# A helical minibinder against a HlyD family membrane fusion protein

The starting design was a 67-residue minibinder that laid two helices against its target, a HlyD family type I secretion membrane fusion protein.

Target sequence: MKILIVDDSARMRNMIKSMVRLKQKPQDTLEFFECSDGTDAINEYEKIHPDWLLMDIAMKNMNGLDASAIIKKRFPEAKIIIITNYDDAQFRLRALQSGIVHYILKENLNQIQEIINEPNLKRTF

Starting binder: NAYLRMVEDLEKEQIALTAELKAKVAAGPGSPGEIKKYRMDKLYLKIAKMLLRLAEQAIRKERAKMQ

In silico complex, binder last:
């Protein structure tokens, strides 16, 4: 399973990796790929075709909602989880309008485990 | 063991974050950017504590299976 993580904080990216590893089945292969900004995420998605894209919103050059919208338009089957510290109705609406059904607050990071293991069971709003 | 290494790394992270937050409290209220960084560090500490609890639970589950 290939996971692309996009967040400008190395500390946050490491915590996301730890959270995914805690529920990983022993037989599963797990590969992490990382970017620090939305501009790089688009090119890295095209190269990697990850099983999951985990995307922060607040980044310096391109925010994660804009990057995710571009990726989802080019790759409609992209599986994207927005992971953010902003509980904002406008951001949730923009994500949904782009076809993104997983929006997680960083304080509830453990929700990643359920989404990745049971992708068709839940919508996280 | 992978969970034991994760616990060690997260304990170091918790210690580092606690020290960083202590230093920011001692420096007092700052600019909007400094306040935002302080709030982010508090969030990171909360996540580190959550990960530690979950990793320790995973270790306890593995020990119970071996008995």
């Amino acid at each position: 399973m290939k996971i692309l993580i996009v967040d400008d904080s190395a500390r946050m990216r490491n915590m996301i990796k730890s959270m995914v590893r805690l529920k990983q089945k022993p037989q599963d292969t797990l590969e992490f790929f990382e970017c620090s900004d939305g501009t790089d995420a688009i090119n890295e998605y095209e190269k990697i075709h990850p099983d999951w894209l985990l995307m922060d919103i607040a980044m310096k050059n391109m925010n994660g909602l804009d990057a995710s919208a571009i990726i989802k338009k080019r790759f409609p089957e992209a599986k994207i989880i927005i992971i953010t510290n902003y509980d904002d109705a406008q951001f949730r609406l923009r994500a949904l309008q782009s076809g993104i059904v997983h929006y997680i607050l960083k304080e509830n990071l453990n929700q990643i485990q359920e989404i990745i293991n049971e992708p068709n069971l839940k919508r996280t709003f | 063991n992978a969970y034991l290494r994760m616990v060690e790394d997260l304990e170091k992270e918790q210690i580092a974050l606690t020290a960083e937050l202590k230093a920011k409290v001692a420096a007092g209220p700052g600019s909007p950017g400094e306040i935002k960084k302080y709030r982010m560090d508090k969030l990171y500490l909360k996540i580190a504590k959550m990960l530690l609890r979950l990793a320790e639970q995973a270790i306890r589950k593995e020990r119970a299976k071996m008995q």

On binder helix 2, Tyr44, Ile47, Met50, Leu51 and Leu54 covered a hydrophobic strip formed by target Met12, Met15, Met19 and Leu22. Helix 1 reached target Leu22 through Tyr3 and Met6, while binder Glu13, Glu20 and Asp41 formed salt bridges with target Arg11.

All structures and binding effects here were computed, so experiments might disagree. Each variant was built on, and compared with, the best design so far, called the template.

## The loop around target Lys106

The replacement p.Leu43Tyr was predicted to destabilize the complex strongly. Leucine had rested against target Lys106 and Glu107. Tyrosine kept both, reached Asn85 and hydrogen-bonded to the Glu107 backbone, but binder Met50 lost target Met19 and Asn110. Accommodating the ring may have disturbed packing farther along the helix.

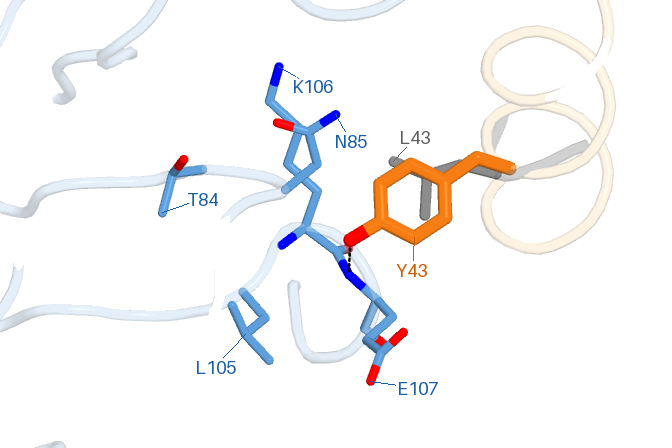
p.Leu43Tyr, with the old side chain gray, the new one orange, and target residues including Asn85, Lys106 and Glu107 blue. In every panel, a dashed line is a polar contact in that particular model; the text counts only contacts that most of the models share.

Combining p.Met40Thr with p.Leu43Tyr also gave a large predicted destabilization. Threonine gave up methionine's glancing contact with target Asn85 and Lys106, while tyrosine behaved as before. Binder Tyr44 gained packing against target Ser9, but binder Met50 again left Met19.

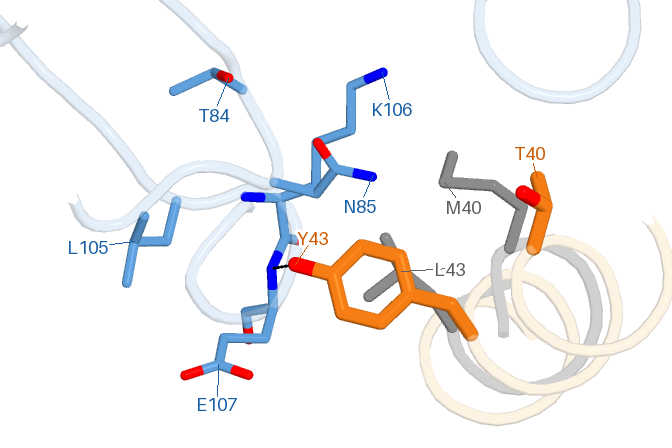
p.Met40Thr and p.Leu43Tyr beside target Asn85, Lys106 and Glu107.

With p.Leu43Pro, the complex was predicted to be severely destabilized. No reliable binding pose emerged. Proline lacks the backbone hydrogen-bond donor a helix relies on and probably distorted helix 2.

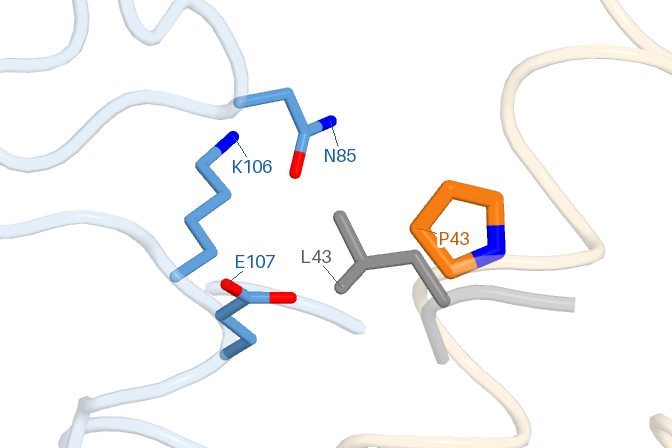
p.Leu43Pro with target Asn85, Lys106 and Glu107.

## Along the target helix, from Arg11 to Leu22

Together, p.Glu13Trp and p.Ala55Ile were predicted to destabilize the complex greatly. Tryptophan lay against target Arg11 and Met15 without glutamate's salt bridge. Isoleucine pressed on target Leu22, which alanine had only grazed, while binder Tyr3 lost its hydrogen bond there and Met6 its packing. Binder Leu17 also left Arg11, and binder Lys61 approached the like-charged target Lys23. Crowding was plausible, but neither replacement was isolated.

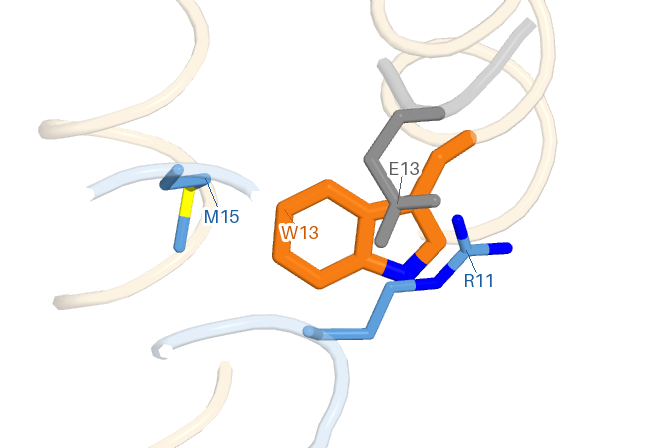
p.Glu13Trp beside target Arg11 and Met15.

The p.Tyr44Trp variant was predicted to destabilize the complex. Tryptophan retained target Arg11 and Met15 but lost tyrosine's hydrogen bond to Ser9 and its contact with Met12. Binder Glu13, Leu17 and Glu20 also lost interactions with Arg11, suggesting that the larger ring fitted poorly.

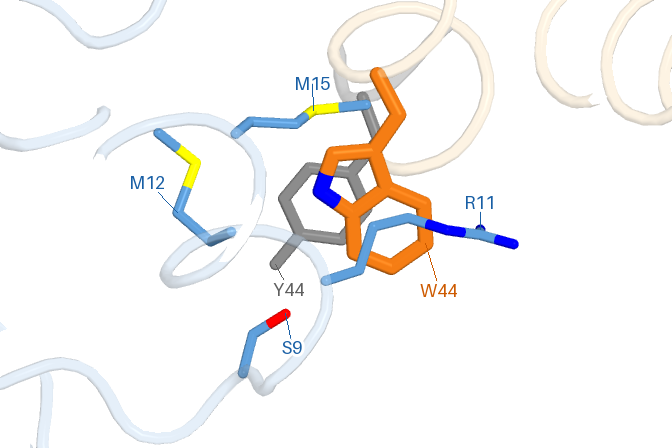
p.Tyr44Trp among target Ser9, Arg11, Met12 and Met15.

For p.Glu13Arg with p.Leu43Ala, the prediction was a large destabilization, and the binder could not be placed with confidence. Arginine may have repelled target Arg11, which glutamate had attracted, and alanine may have been too short to cover target Lys106 and Glu107.

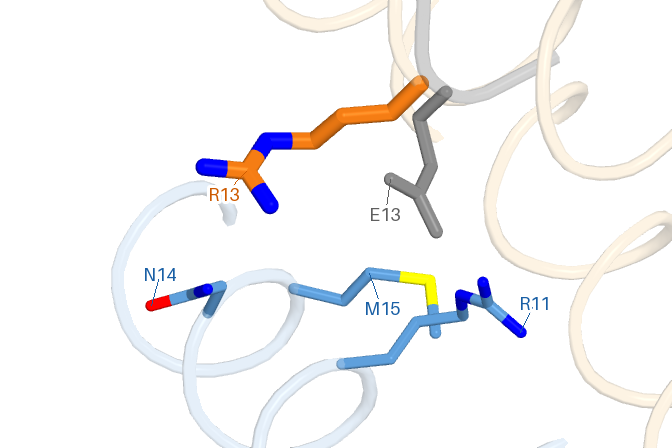
p.Glu13Arg with target Arg11, Asn14 and Met15.

Pairing p.Met6Asn with p.Met50Tyr was likewise predicted to destabilize the complex severely, leaving the pose uncertain. Binder Met6 had covered target Ser18 and Leu22, and Met50 had met target Met19 and Asn110. Either a short polar amide or a rigid ring could have been a poor substitute for flexible methionine.

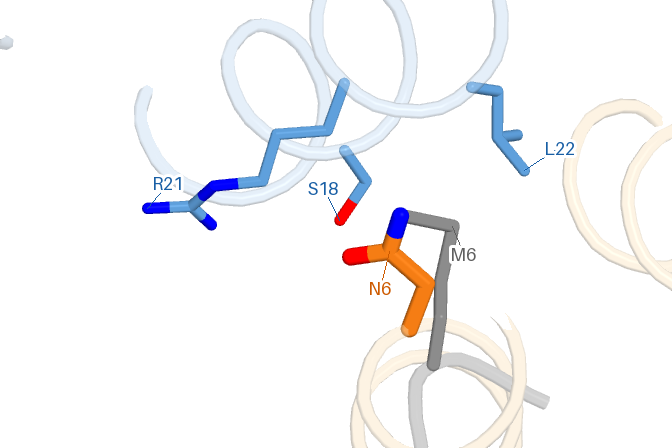
p.Met6Asn with target Ser18, Arg21 and Leu22.

A strong predicted destabilization followed p.Leu17Thr plus p.Met40Ser. Threonine exchanged leucine's packing against target Arg11 for a hydrogen bond, serine lost the faint contact with target Asn85 and Lys106, and binder Glu13 gained target Met15. Both new residues favor helices less, which may have mattered more than these modest shifts.

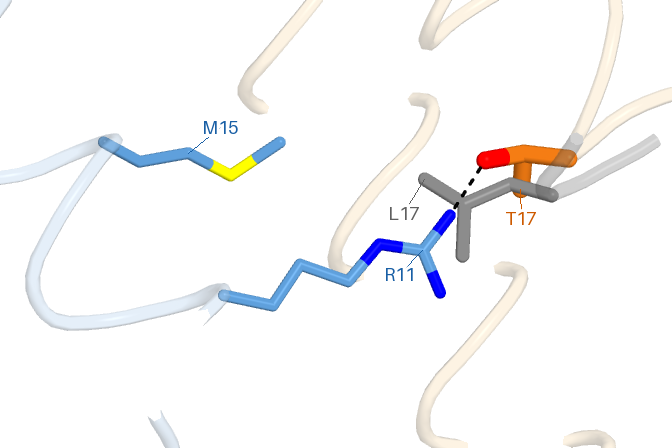
p.Leu17Thr near target Arg11 and Met15.

The combination of p.Glu13Asp and p.Glu20Lys left predicted stability about unchanged. Aspartate kept a salt bridge to target Arg11, but Lys20 found no lasting partner and binder Asp41 lost its bridge too. The full acidic cluster therefore appeared dispensable.

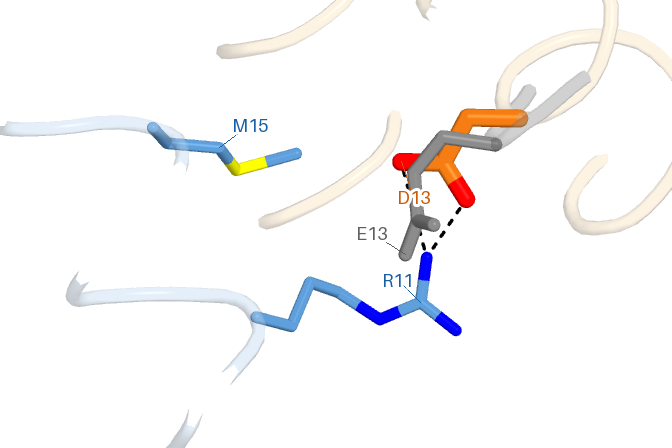
p.Glu13Asp beside target Arg11 and Met15.

Introducing p.Ala58Pro was predicted to destabilize the complex. Alanine's light touch on target Leu22 disappeared, as did the hydrogen bond from binder Tyr3 to that residue's backbone. Proline may have bent this end of the binder.

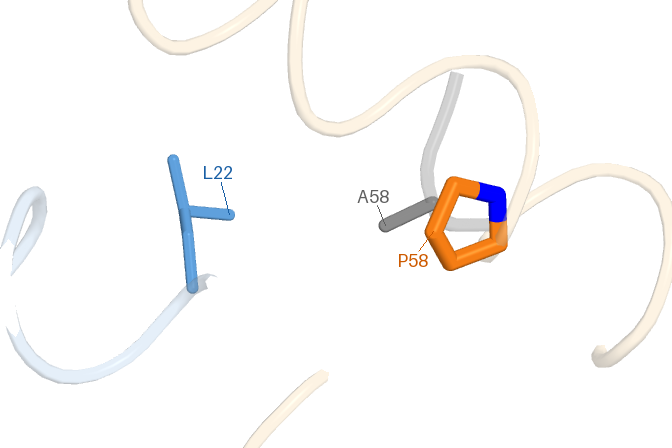
p.Ala58Pro near target Leu22.

## The methionine strip and its margins

The variant carrying p.Ile47His and p.Leu51Met was predicted to destabilize the complex heavily. Isoleucine had nestled against target Met12, Met15 and Lys106, whereas histidine turned toward Glu107 and Leu109 and hydrogen-bonded to the Lys106 backbone. Met51 kept leucine's partners and added target Leu22, yet binder Met50 and Leu54 both lost Met19. Poorer coverage of the target methionines was a likely cause.

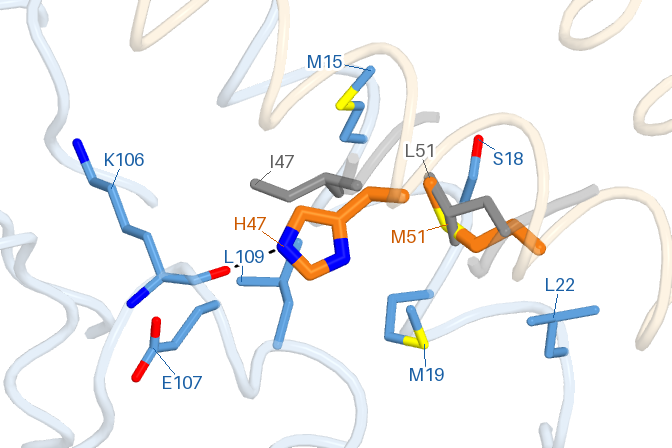
p.Ile47His and p.Leu51Met with target Met15, Met19, Leu22, Lys106 and Leu109.

On its own, p.Glu13Tyr was predicted to be roughly neutral. Tyrosine still leaned on target Arg11, although the salt bridges from binder positions 13, 20 and 41 vanished along with Leu17's packing. Those charge pairs apparently contributed little, perhaps because water competed for them.

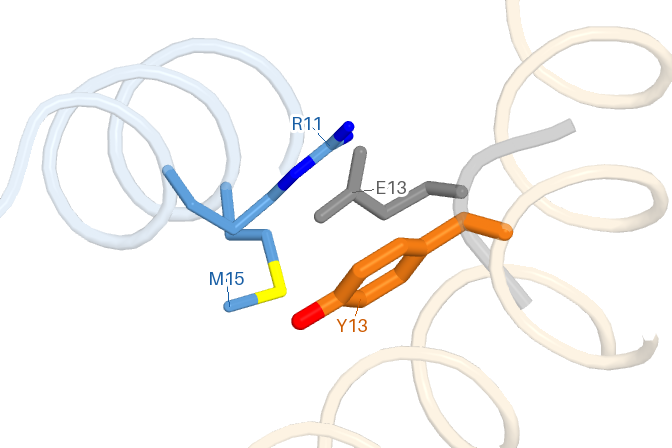
p.Glu13Tyr beside target Arg11 and Met15.

Making p.Glu13Asp alongside p.Leu54Trp destabilized the modelled complex. Tryptophan kept target Met19 but traded Leu22 for Lys23 and Asn110, and binder Met50 lost Met19. Asp13 bridged to target Arg11 while binder Glu20 and Asp41 let go. Since similar losses had been tolerated earlier, the bulky tryptophan was the likelier cause.

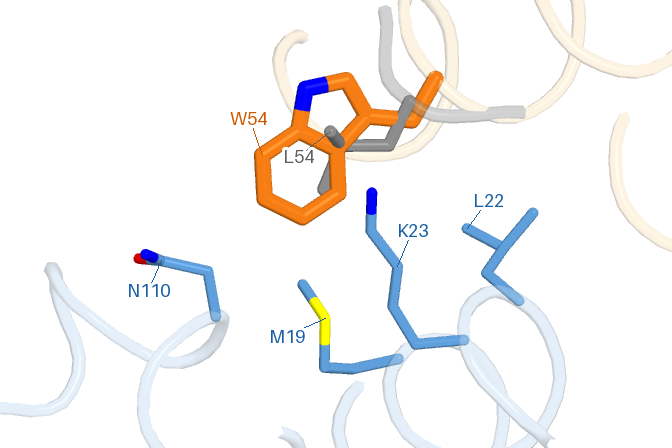
p.Leu54Trp among target Met19, Leu22, Lys23 and Asn110.

With p.Leu17Val and p.Met50Glu, the predicted destabilization was large. Valine preserved leucine's contact with target Arg11, but glutamate abandoned target Met19 and Asn110. A carboxylate probably suited this greasy surface badly, though valine's weaker helix preference could have contributed.

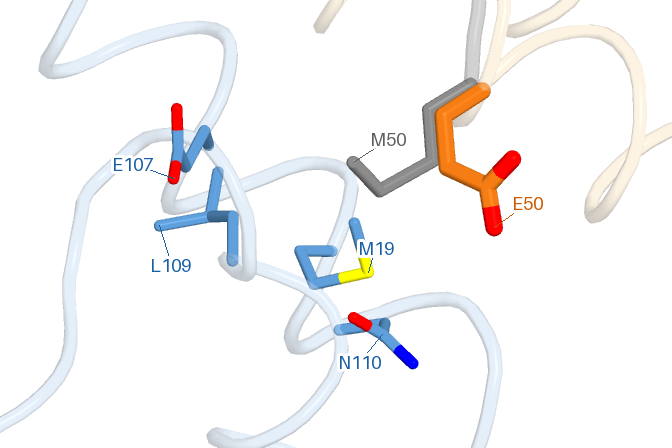
p.Met50Glu with target Met19, Glu107, Leu109 and Asn110.

## Around and across the binding face

The pair p.Lys37Ala and p.Glu56Arg was predicted to stabilize the complex, and this variant became the template. Neither position held a steady target contact before or after, so contacts did not explain the gain. Helix stability or overall charge may have played a part.

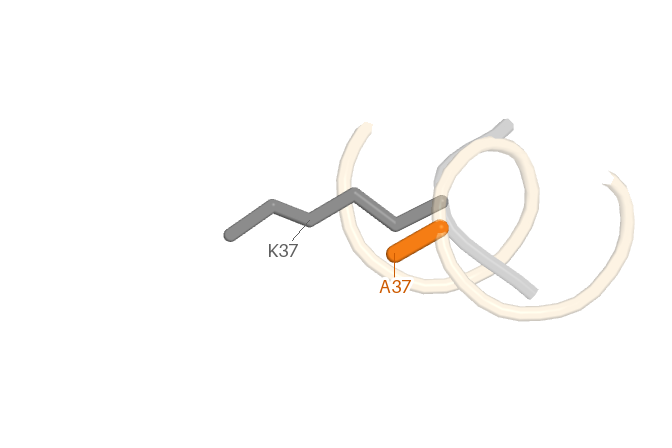
p.Lys37Ala, with no target residue near enough to draw.

Adding p.Thr18Ile stabilized the predicted complex further, and it too was carried forward. Neither side chain engaged the target, but helix 1 sat differently. Binder Val7 gained target Leu22 and binder Leu10 gained Ser18 and Leu22, while Met6 left both and Glu13 stopped packing against target Arg11. Isoleucine may have acted indirectly, through the binder's own packing.

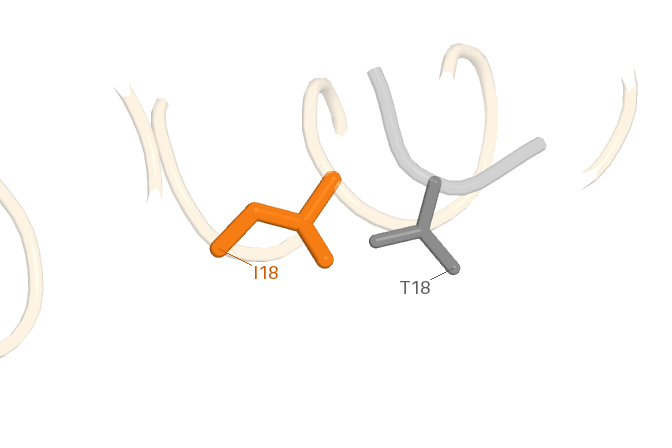
p.Thr18Ile, with the old binder overlaid on the new pose and no target residue within drawing range.

Against this template, p.Gln14Asp made little predicted difference and was not kept. Glutamine had only brushed target Met15, and aspartate made no persistent contact. Binder Leu17 gained packing against target Arg11 and Met15 without evident net benefit.

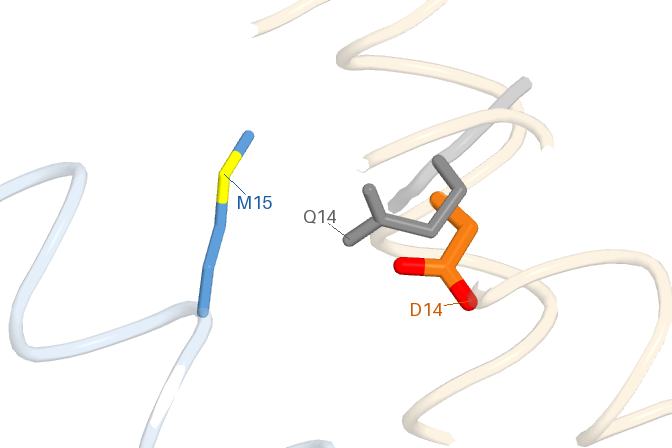
p.Gln14Asp near target Met15.

Predicted stability also held steady with p.Tyr3Met and p.Tyr44His, so the template stayed. Methionine still touched target Leu22, without the backbone hydrogen bond. Histidine kept target Arg11 and Met15 but lost Ser9 and Met12, while binder Leu17 gained Arg11 and Val7 lost Leu22. Tryptophan had lost the same partners at position 44, so its penalty more likely reflected bulk than the missing hydrogen bond, although the backgrounds differed.

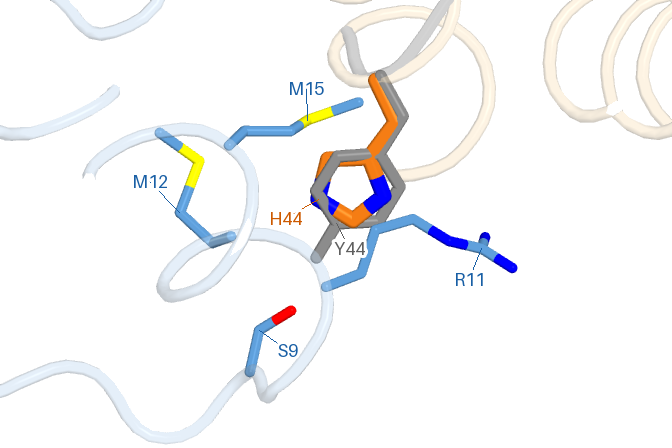
p.Tyr44His among target Ser9, Arg11, Met12 and Met15.

The replacements p.Met50Leu and p.Leu51Ile were predicted to be about neutral and were not retained. Leu50 held target Met19 and Asn110 but dropped Asn108, which methionine reached in this template. Ile51 kept target Met15 while losing Ser18 and Met19. Similar hydrophobic bulk seemed sufficient.

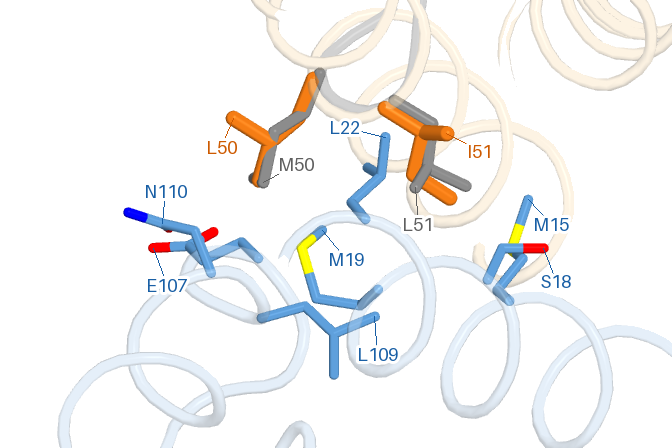
p.Met50Leu and p.Leu51Ile with target Met15, Ser18, Met19 and Asn110.

## The interface as a whole

The best design carried p.Thr18Ile, p.Lys37Ala and p.Glu56Arg. Together they were predicted to stabilize the complex greatly relative to the start, with a confidently modelled interface.

Final binder: NAYLRMVEDLEKEQIALIAELKAKVAAGPGSPGEIKAYRMDKLYLKIAKMLLRLARQAIRKERAKMQ

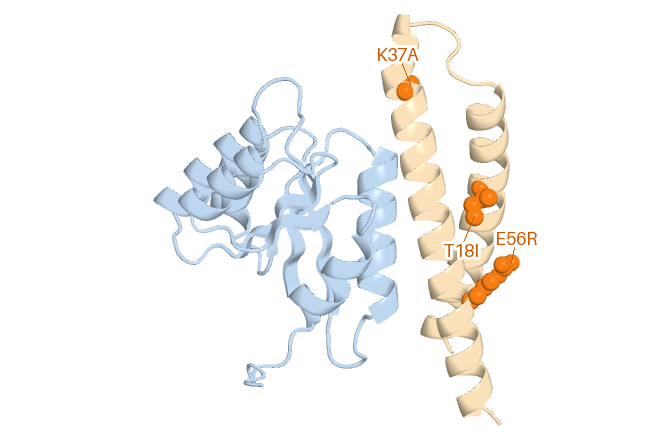
The final complex, with the target pale blue, the binder pale orange and the replaced side chains as orange spheres.

The predictions favored keeping the hydrophobic face of helix 2 intact, and the only gains came from positions outside the contact surface. That face placed Leu43 against target Lys106 and Glu107, Ile47 against Met12 and Met15, and medium-sized nonpolar side chains at binder positions 50, 51 and 54 over target Met15, Met19 and Leu22. Position 44 appeared to suit a ring no larger than tyrosine. On helix 1, Tyr3, Val7 and Leu10 surrounded target Leu22, while the salt bridges to target Arg11 seemed negotiable.

The predictions disfavored proline in helix 2 and variants with larger aromatics at 43, 44, 50 or 54, or with polar residues at 47 or 50, although several of these were tested only in pairs. New hydrogen bonds did not rescue variants that lost packing on the methionine strip.